# Tuning a helical minibinder against polyhydroxyalkanoic acid synthase

The target was polyhydroxyalkanoic acid synthase from Alphaproteobacteria, possibly a single domain of it: MSNPLVIDIPHKLDRAEVRRRMAAKVGDLPKHIPGGMAEVRSSWPSEDRMNVVVSAMGQDVVCDLDVQDHLVRVSLVLPPLLGMMSGMIEAVVRERGRSVLEDKRKD

The starting binder had 78 residues: NNNEENEEDALESQIEFIILMIIILLIGQKVAEKKAKKKGEQAAPAFMASVIEKIAETGGDPDKMEKLMEELVKEANQ

The predicted pose of the binder on its target:
Amino acid sequence: MSNPLVIDIPHKLDRAEVRRRMAAKVGDLPKHIPGGMAEVRSSWPSEDRMNVVVSAMGQDVVCDLDVQDHLVRVSLVLPPLLGMMSGMIEAVVRERGRSVLEDKRKD
Amino acid sequence: NNNEENEEDALESQIEFIILMIIILLIGQKVAEKKAKKKGEQAAPAFMASVIEKIAETGGDPDKMEKLMEELVKEANQ
């Protein structure tokens, strides 16, 4: 699909806690990015919408994170080659999200 | 005993995974462009498929994803 990639991440928190956790996690991301490989910048264009701009190799991807009552909706538009592969990318993200949920059920 | 690491961290963990994945994909795309110039346009999607597979193999572990970034940056510069 050449349309935006949309990923819904479920949660059981209230919105204020989600916003706090999102801001903290994004602020800590540079700890996992060796210097100079990429930049991650964030802003909140409105109370429940976060923009995260990911820059690497002279390219930018803008992620829109929409905080809702039971999920965060992540929308991003990938460059053309990656957009052609969005189905594979979505499958990896979806499987990873499912795997996290299965770990929660093992007790 | 103690800590079951917070299962409620699934939200943050998935956000982290998505963002680190984007970085890896952008770096990998640079390598894929080089391969397309050398071996023809079909080499780029094939390489990107392998990158996506490697991302899946990390399980979303940030340390493994960081190592994948470093490997791809090295390849992009060579």
């Amino acid at each position: 699909m050449s349309n935006p990639l949309v990923i819904d991440i479920p949660h059981k928190l209230d919105r204020a806690e989600v916003r706090r956790r999102m801001a903290a996690k994004v602020g800590d991301l540079p700890k996992h990015i060796p210097g100079g490989m990429a930049e991650v910048r964030s802003s909140w264009p409105s109370e429940d919408r976060m923009n995260v701009v990911v820059s690497a190799m002279g390219q930018d991807v803008v992620c829109d994170l929409d905080v809702q009552d039971h999920l965060v909706r992540v929308s991003l538009v990938l460059p053309p080659l990656l957009g052609m592969m969005s189905g594979m990318i979505e499958a990896v993200v979806r499987e990873r999200g499912r795997s996290v949920l299965e770990d929660k059920r093992k007790d | 005993n103690n800590n079951e690491e917070n299962e409620e961290d699934a939200l943050e963990s998935q956000i982290e995974f998505i963002i680190l994945m984007i970085i890896i994909l952008l770096i990998g795309q640079k390598v894929a462009e080089k391969k397309a110039k050398k071996k023809g346009e079909q080499a780029a999607p094939a390489f990107m498929a392998s990158v996506i597979e490697k991302i899946a193999e990390t399980g979303g572990d940030p340390d493994k994803m960081e190592k994948l970034m470093e490997e791809l940056v090295k390849e992009a510069n060579q």

The site was a largely hydrophobic surface of target helices and strands, bordered by R21, K25 and R96. The binder laid its first helix along it, flanked by the other two. All structures and binding effects here were computed, not measured. Each round mutated the parent, the best binder so far.

## Round 1

The first mutations were E16V, P45F and G60Y. In helix 1, E16 had formed a salt bridge with target K25, while P45 in helix 2 grazed target L81 and M85, and loop residue G60 grazed target R96. Swapping these in gave a weaker predicted binder.

V16 kept its packing without the charge pair, and the new rings met target M85 and R96. Binder S13 lost its backbone hydrogen bond to target R96, so the added bulk may have unsettled that edge.

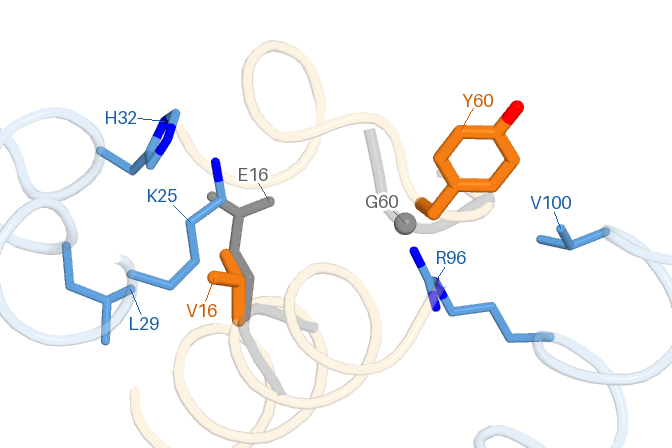
E16V and G60Y near target K25, L29 and R96, with old side chains gray, new ones orange and target residues blue. These views use one predicted model apiece and draw its polar contacts as dashes; a bond that most other predictions lack is treated as absent in the text.

## Round 2

I18V, L20I and L26I altered helix 1, and I55K altered helix 2. The old residues had touched target I7 and V93, L29 and H32, the pocket around V61 and P79, and, faintly, V92, respectively. With these in place, predicted binding was worse.

The helix 1 replacements lost target I7, H32 and P79, K55 found no steady partner, and the S13 backbone bond went again. Side-chain shape probably mattered even among similar hydrophobics.

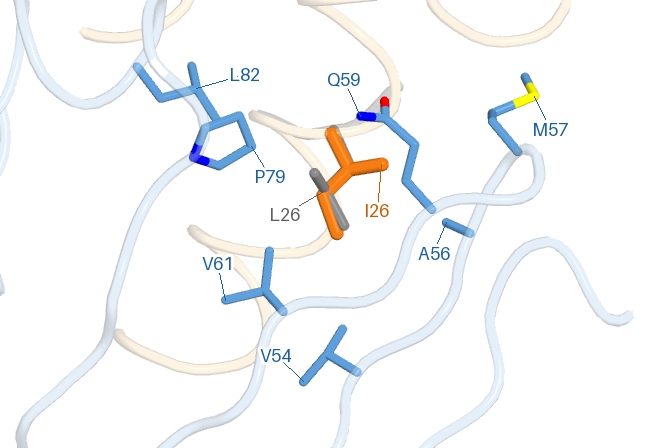
L26I among target V54, A56, Q59, V61 and P79.

## Round 3

A44D changed a helix 2 residue that brushed target L81. In helix 3, E66G removed a side chain resting on target P34, and A76M lengthened one barely reaching target M57. When these were modeled, the complex was about as stable as before.

M76 packed on target M57, while D44 and G66 touched little. Small peripheral gains and losses may have canceled.

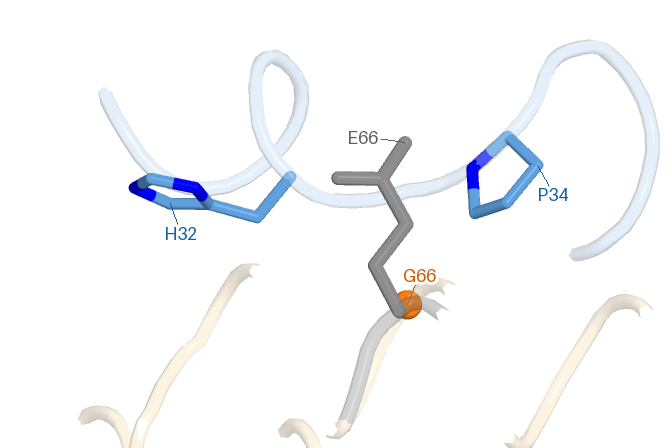
E66G beside target H32 and P34.

## Round 4

I15W enlarged a helix 1 residue lying on target M22 and L65, and E66K reversed the charge beside target P34. The pair left predicted affinity near the parent's.

W15 added target K25, V26 and V52 and hydrogen-bonded to the backbone of target M22, while K66 stayed on the proline. Neighboring binder residues shed contacts, perhaps offsetting the ring's gains.

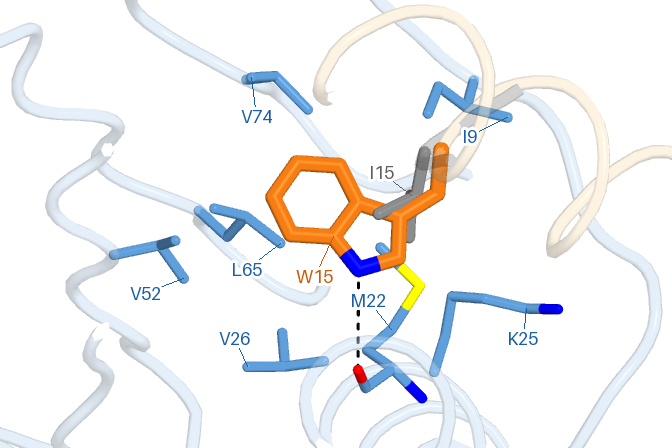
I15W among target M22, K25, V26, V52 and L65.

## Round 5

L20Y, I22A, I23A and V73Y came together. L20 had touched target L29 and H32, I22 target V54, V61 and L76, I23 target I33, A38 and V54, and V73 target M37. With all four, the binder was predicted to bind better and became the parent.

Y20 reached target I33, and Y73 spanned target M37 and M57. The alanines touched less, but binder I18 gained target L76 and binder L26 gained target S55 and D60. Trimming may have let helix 1 settle against the strands, though no mutation could be credited alone.

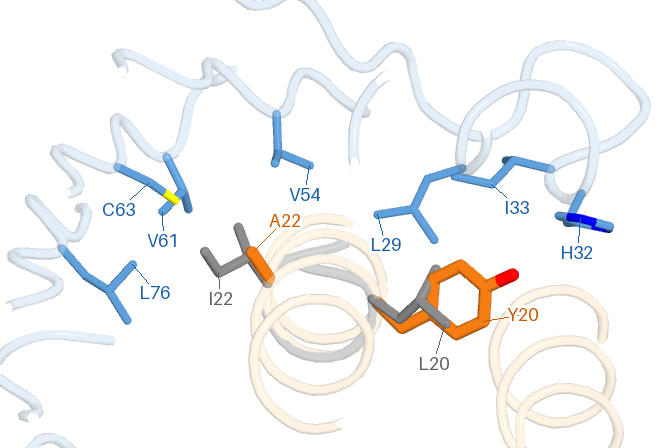
I22A and L20Y with target V54, V61, L76, L29 and I33.

## Round 6

E8A removed a loop salt bridge to target R21. L11I, I15V and A56S changed residues packed on target I9, V18 and V72, on M22 and L65, and on V92, respectively. The modeled complex was essentially unaffected.

I11 kept target V18 and picked up H11, V15 kept only target L65, and S56 stayed on target V92. These positions apparently tolerated modest changes.

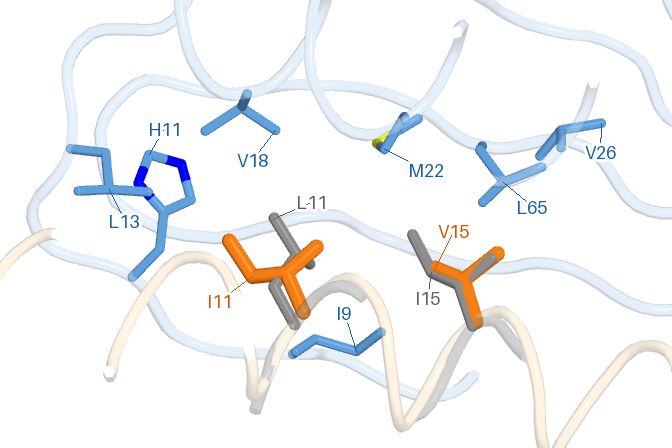
L11I and I15V near target H11, V18, M22 and L65.

## Round 7

E12S and E70K replaced glutamates that had lain against target R21 and K25, and against target M37, respectively. The resulting binder was predicted to bind much like the parent.

S12 retained only target K25, and K70 added target P34. Binder E16 also lost its salt bridge to target K25, suggesting that this exposed pair contributed little.

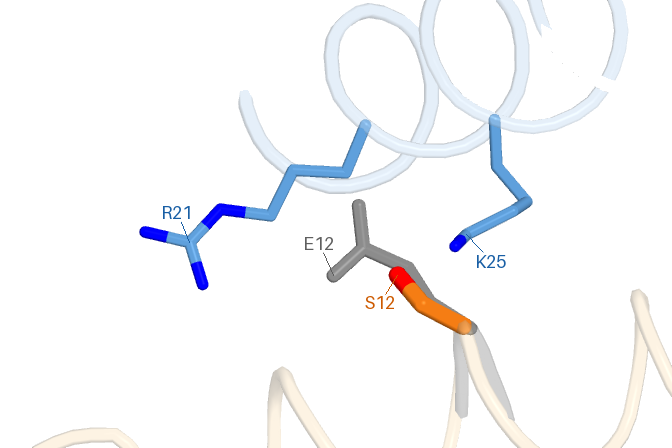
E12S beside target R21 and K25.

## Round 8

I15V again shortened the residue on target M22 and L65, while A22M lengthened the one facing target V54 and V61. With both in place, computed binding stayed about the same.

Binder M22 reached target L76, but binder L26 lost target P79 and V15 lost target M22. Refilling the space seemed merely to redistribute the packing.

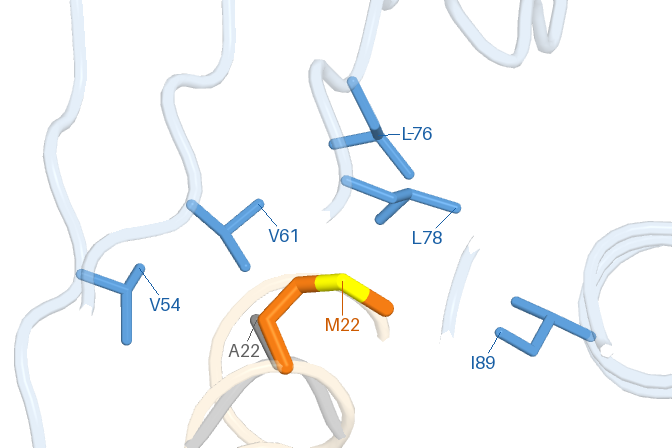
A22M against target V54, V61 and L76.

## Round 9

E7N changed a loop residue touching target K12, and E12S again shortened the glutamate by target R21 and K25. Modeling them left the complex's stability about level.

N7 still met the same lysine, and S12 only skimmed its partners. Neither acid seemed essential.

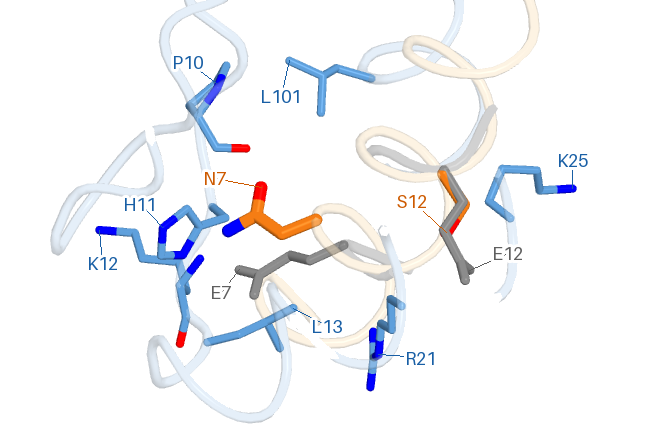
E7N and E12S near target K12, R21 and K25.

## Round 10

E12K reversed the charge facing target R21 and K25, and L25I reshaped a helix 1 residue packed on target L82 and I89. The binder came out weaker in the prediction.

K12 lost the arginine contact, while I25 kept both partners. Since serine had been tolerated at position 12, charge repulsion was a plausible cause, as was a poorer fit of the β-branched isoleucine.

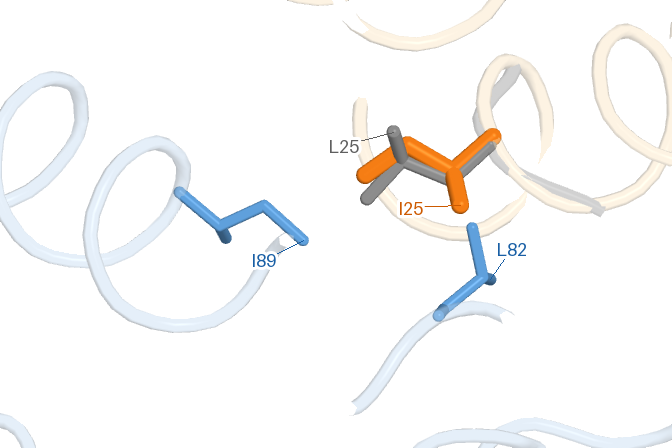
L25I against target L82 and I89.

## Round 11

The mutations were A10P, Q29L and S50K. A10 had touched target L101, Q29 had hydrogen-bonded to target Q59 while lying on L81 and L82, and S50 had no steady partner. With these installed, expected binding matched the parent's.

P10 added target V100 and K104, L29 traded the hydrogen bond for target P79, and K50 stayed clear. The extra packing may simply have balanced the losses.

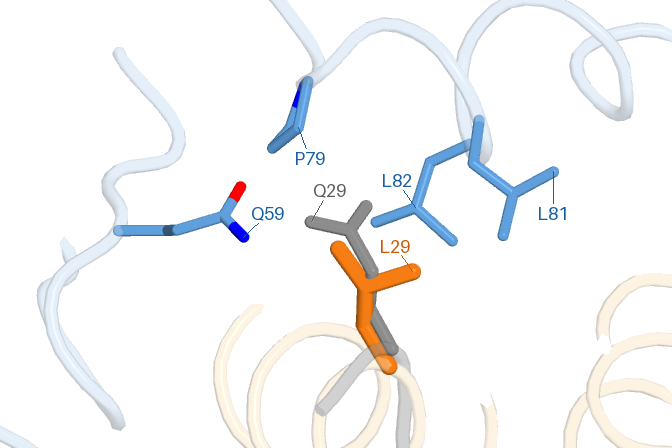
Q29L among target Q59, P79, L81 and L82.

## Round 12

E8W replaced the salt bridge to target R21, Y20L restored leucine against target L29 and I33, and A32T enlarged a residue grazing target L81. When they were modeled, the complex was destabilized.

Yet W8 spread over target L13, E17, V18 and R21, L20 regained target H32, and T32 packed on target L81. The contacts did not explain the drop.

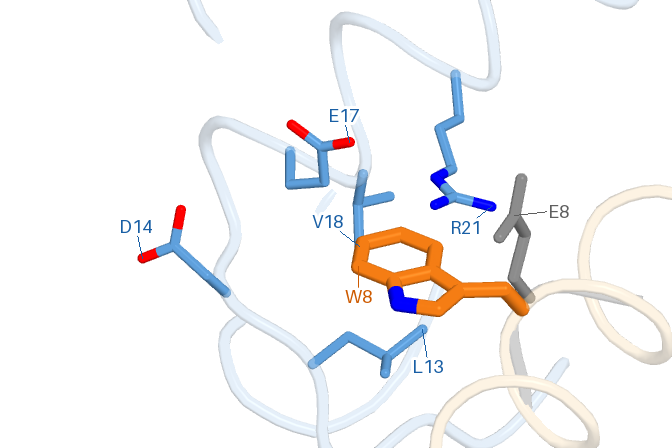
E8W beside target L13, E17, V18 and R21.

## Round 13

E8D shortened the acid paired with target R21, and E33Q neutralized one barely touching target Q59. I52Y put a ring on helix 2 against target M85, M88, I89 and V92. Together they lowered predicted affinity.

D8 kept the salt bridge, Q33 grazed target L81, and Y52 kept the same partners. Binder S13, however, lost its hydrogen bonds to target R96, possibly because the bulky tyrosine shifted the binder along that target helix.

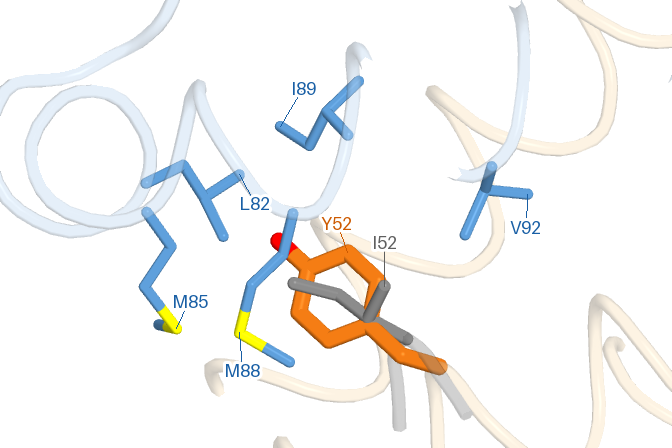
I52Y against target M85, M88, I89 and V92.

## Round 14

A10Y and I27F added rings where helix 1 had met target L101, and target M37, A56 and M57. M69V shortened a helix 3 residue on target M37. With this set, the binder was expected to bind less well.

Y10 gained target I9, P10 and G97, and F27 gained target A38, but V69 barely reached the target. Crowding or the loss of methionine packing could have been responsible.

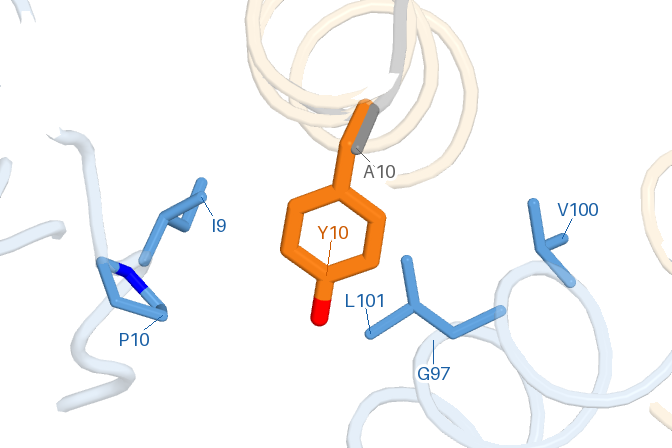
A10Y near target I9, P10, G97 and L101.

## Round 15

E8D returned opposite target R21, now with A23K, where alanine had only skimmed target A38, V54 and A56. The modeled complex was about as stable as the parent's.

D8 lost the salt bridge this time, and K23 packed on target I33, A38 and V54. Its aliphatic stem probably stood in for a hydrophobic side chain.

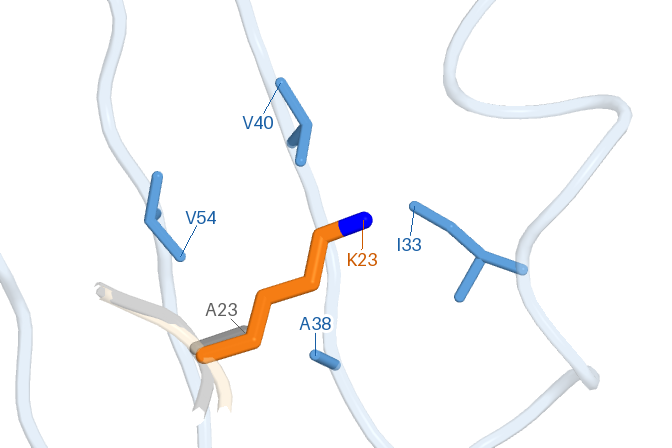
A23K among target I33, A38 and V54.

## Round 16

Q14L, L25M, A32L and E33V all lay in helix 1. Q14 had hydrogen-bonded to target R96 and the backbone of V93, L25 had sat on target L82 and I89, and A32 and E33 had grazed target L81 and Q59. Swapping them in weakened predicted binding.

M25 kept its partners, and L32 and V33 hardly engaged. L14 touched only target G97, and S13 lost its backbone bond to target R96. Dismantling this polar network was the likeliest cost, though it was not tested alone.

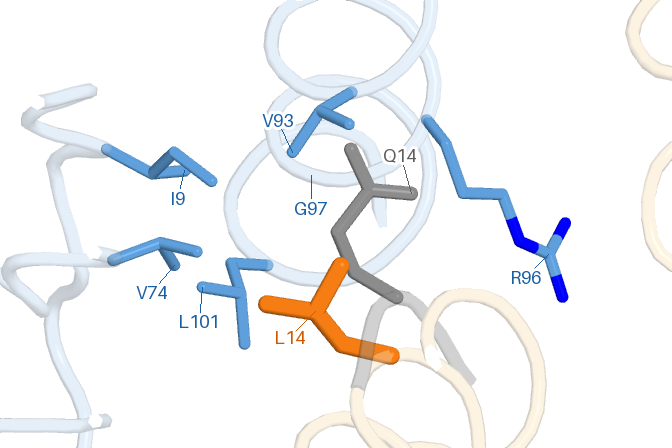
Q14L near target V93, R96 and G97.

## Round 17

Q29L again replaced the hydrogen-bonding partner of target Q59. E66R and E70K reversed helix 3 charges that had lain near target H32 and P34, and on target M37. With these three, predicted binding improved, and the design became the parent.

L29 packed on target P79, L81 and L82, both basic side chains rested on target P34, and binder G60 gained a backbone bond to target R96. Q29L and E70K had each appeared in neutral rounds, so the gain may have come from E66R or from the combination.

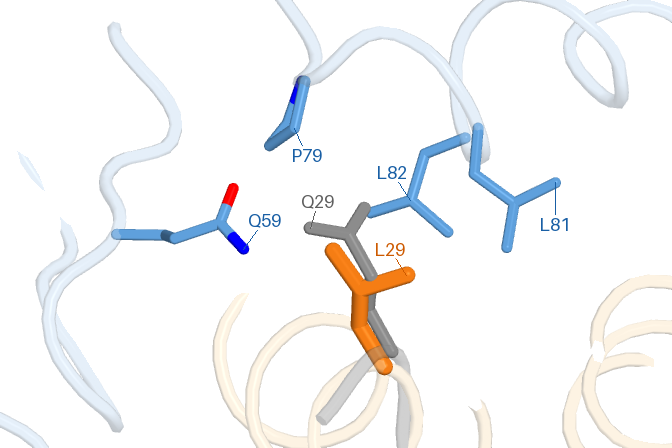
Q29L beside target Q59, P79, L81 and L82.

## Round 18

E7N changed a loop residue now barely touching target K12 and K104. E16R reversed the charge that had paired with target K25 while resting on target L29. When these were modeled, the complex was stabilized, and both were kept.

N7 had no steady contact, and R16 stayed on target L29, close to the like charges of target K25 and R96. Binder E8 took over the salt bridge to target K25, and binder E4 reached target H32. A rearranged N-terminal loop may have outweighed the repulsion.

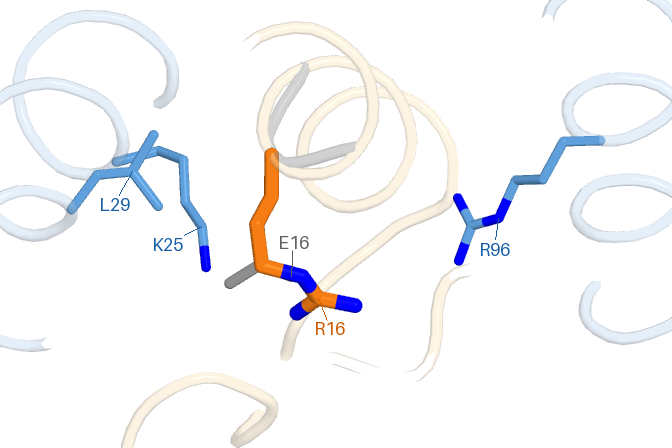
E16R near target K25, L29 and R96.

## What the target wants

The best design carried L20Y, I22A, I23A, V73Y, Q29L, E66R, E70K, E7N and E16R, and was predicted to bind far better than the start, with a confidently modeled interface: NNNEENNEDALESQIRFIIYMAAILLIGLKVAEKKAKKKGEQAAPAFMASVIEKIAETGGDPDKMRKLMKELYKEANQ

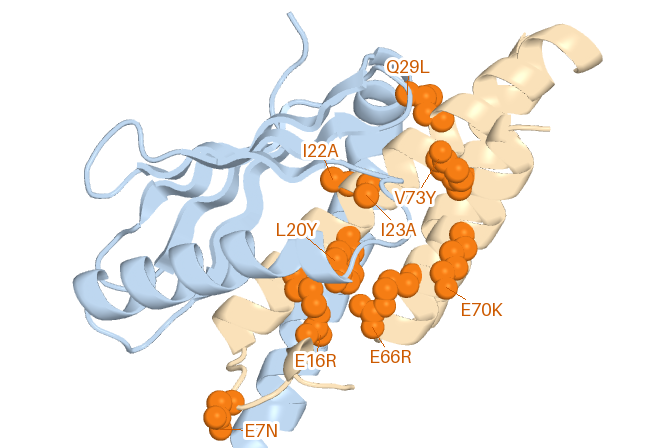
The final complex, with the target pale blue, the binder pale orange and side chains changed from the start as orange spheres.

The predictions favored a hydrophobic face on binder helix 1, with L11, I15, F17, I18, I19, M21, L25 and L26 lining the site and I52 supporting it from helix 2. Alanines at 22 and 23 accompanied a gain, although longer, flexible side chains were tolerated. Tyrosines at 20 and 73, leucine at 29 and long basic residues at 66 and 70 suited the flanks, each as part of a group.

They also favored keeping binder S13 and Q14 hydrogen-bonded to target R96, since every round that broke the S13 backbone bond fared worse. Individual salt bridges looked expendable, though the best model kept acidic partners for target R21 and K25. Changes to treat warily, all tested in combination, were lysine at 12, replacements of Q14, L25 or L26, and aromatic rings at 8, 10, 27, 45, 52 or 60. Extra contacts alone did not reliably improve predicted binding.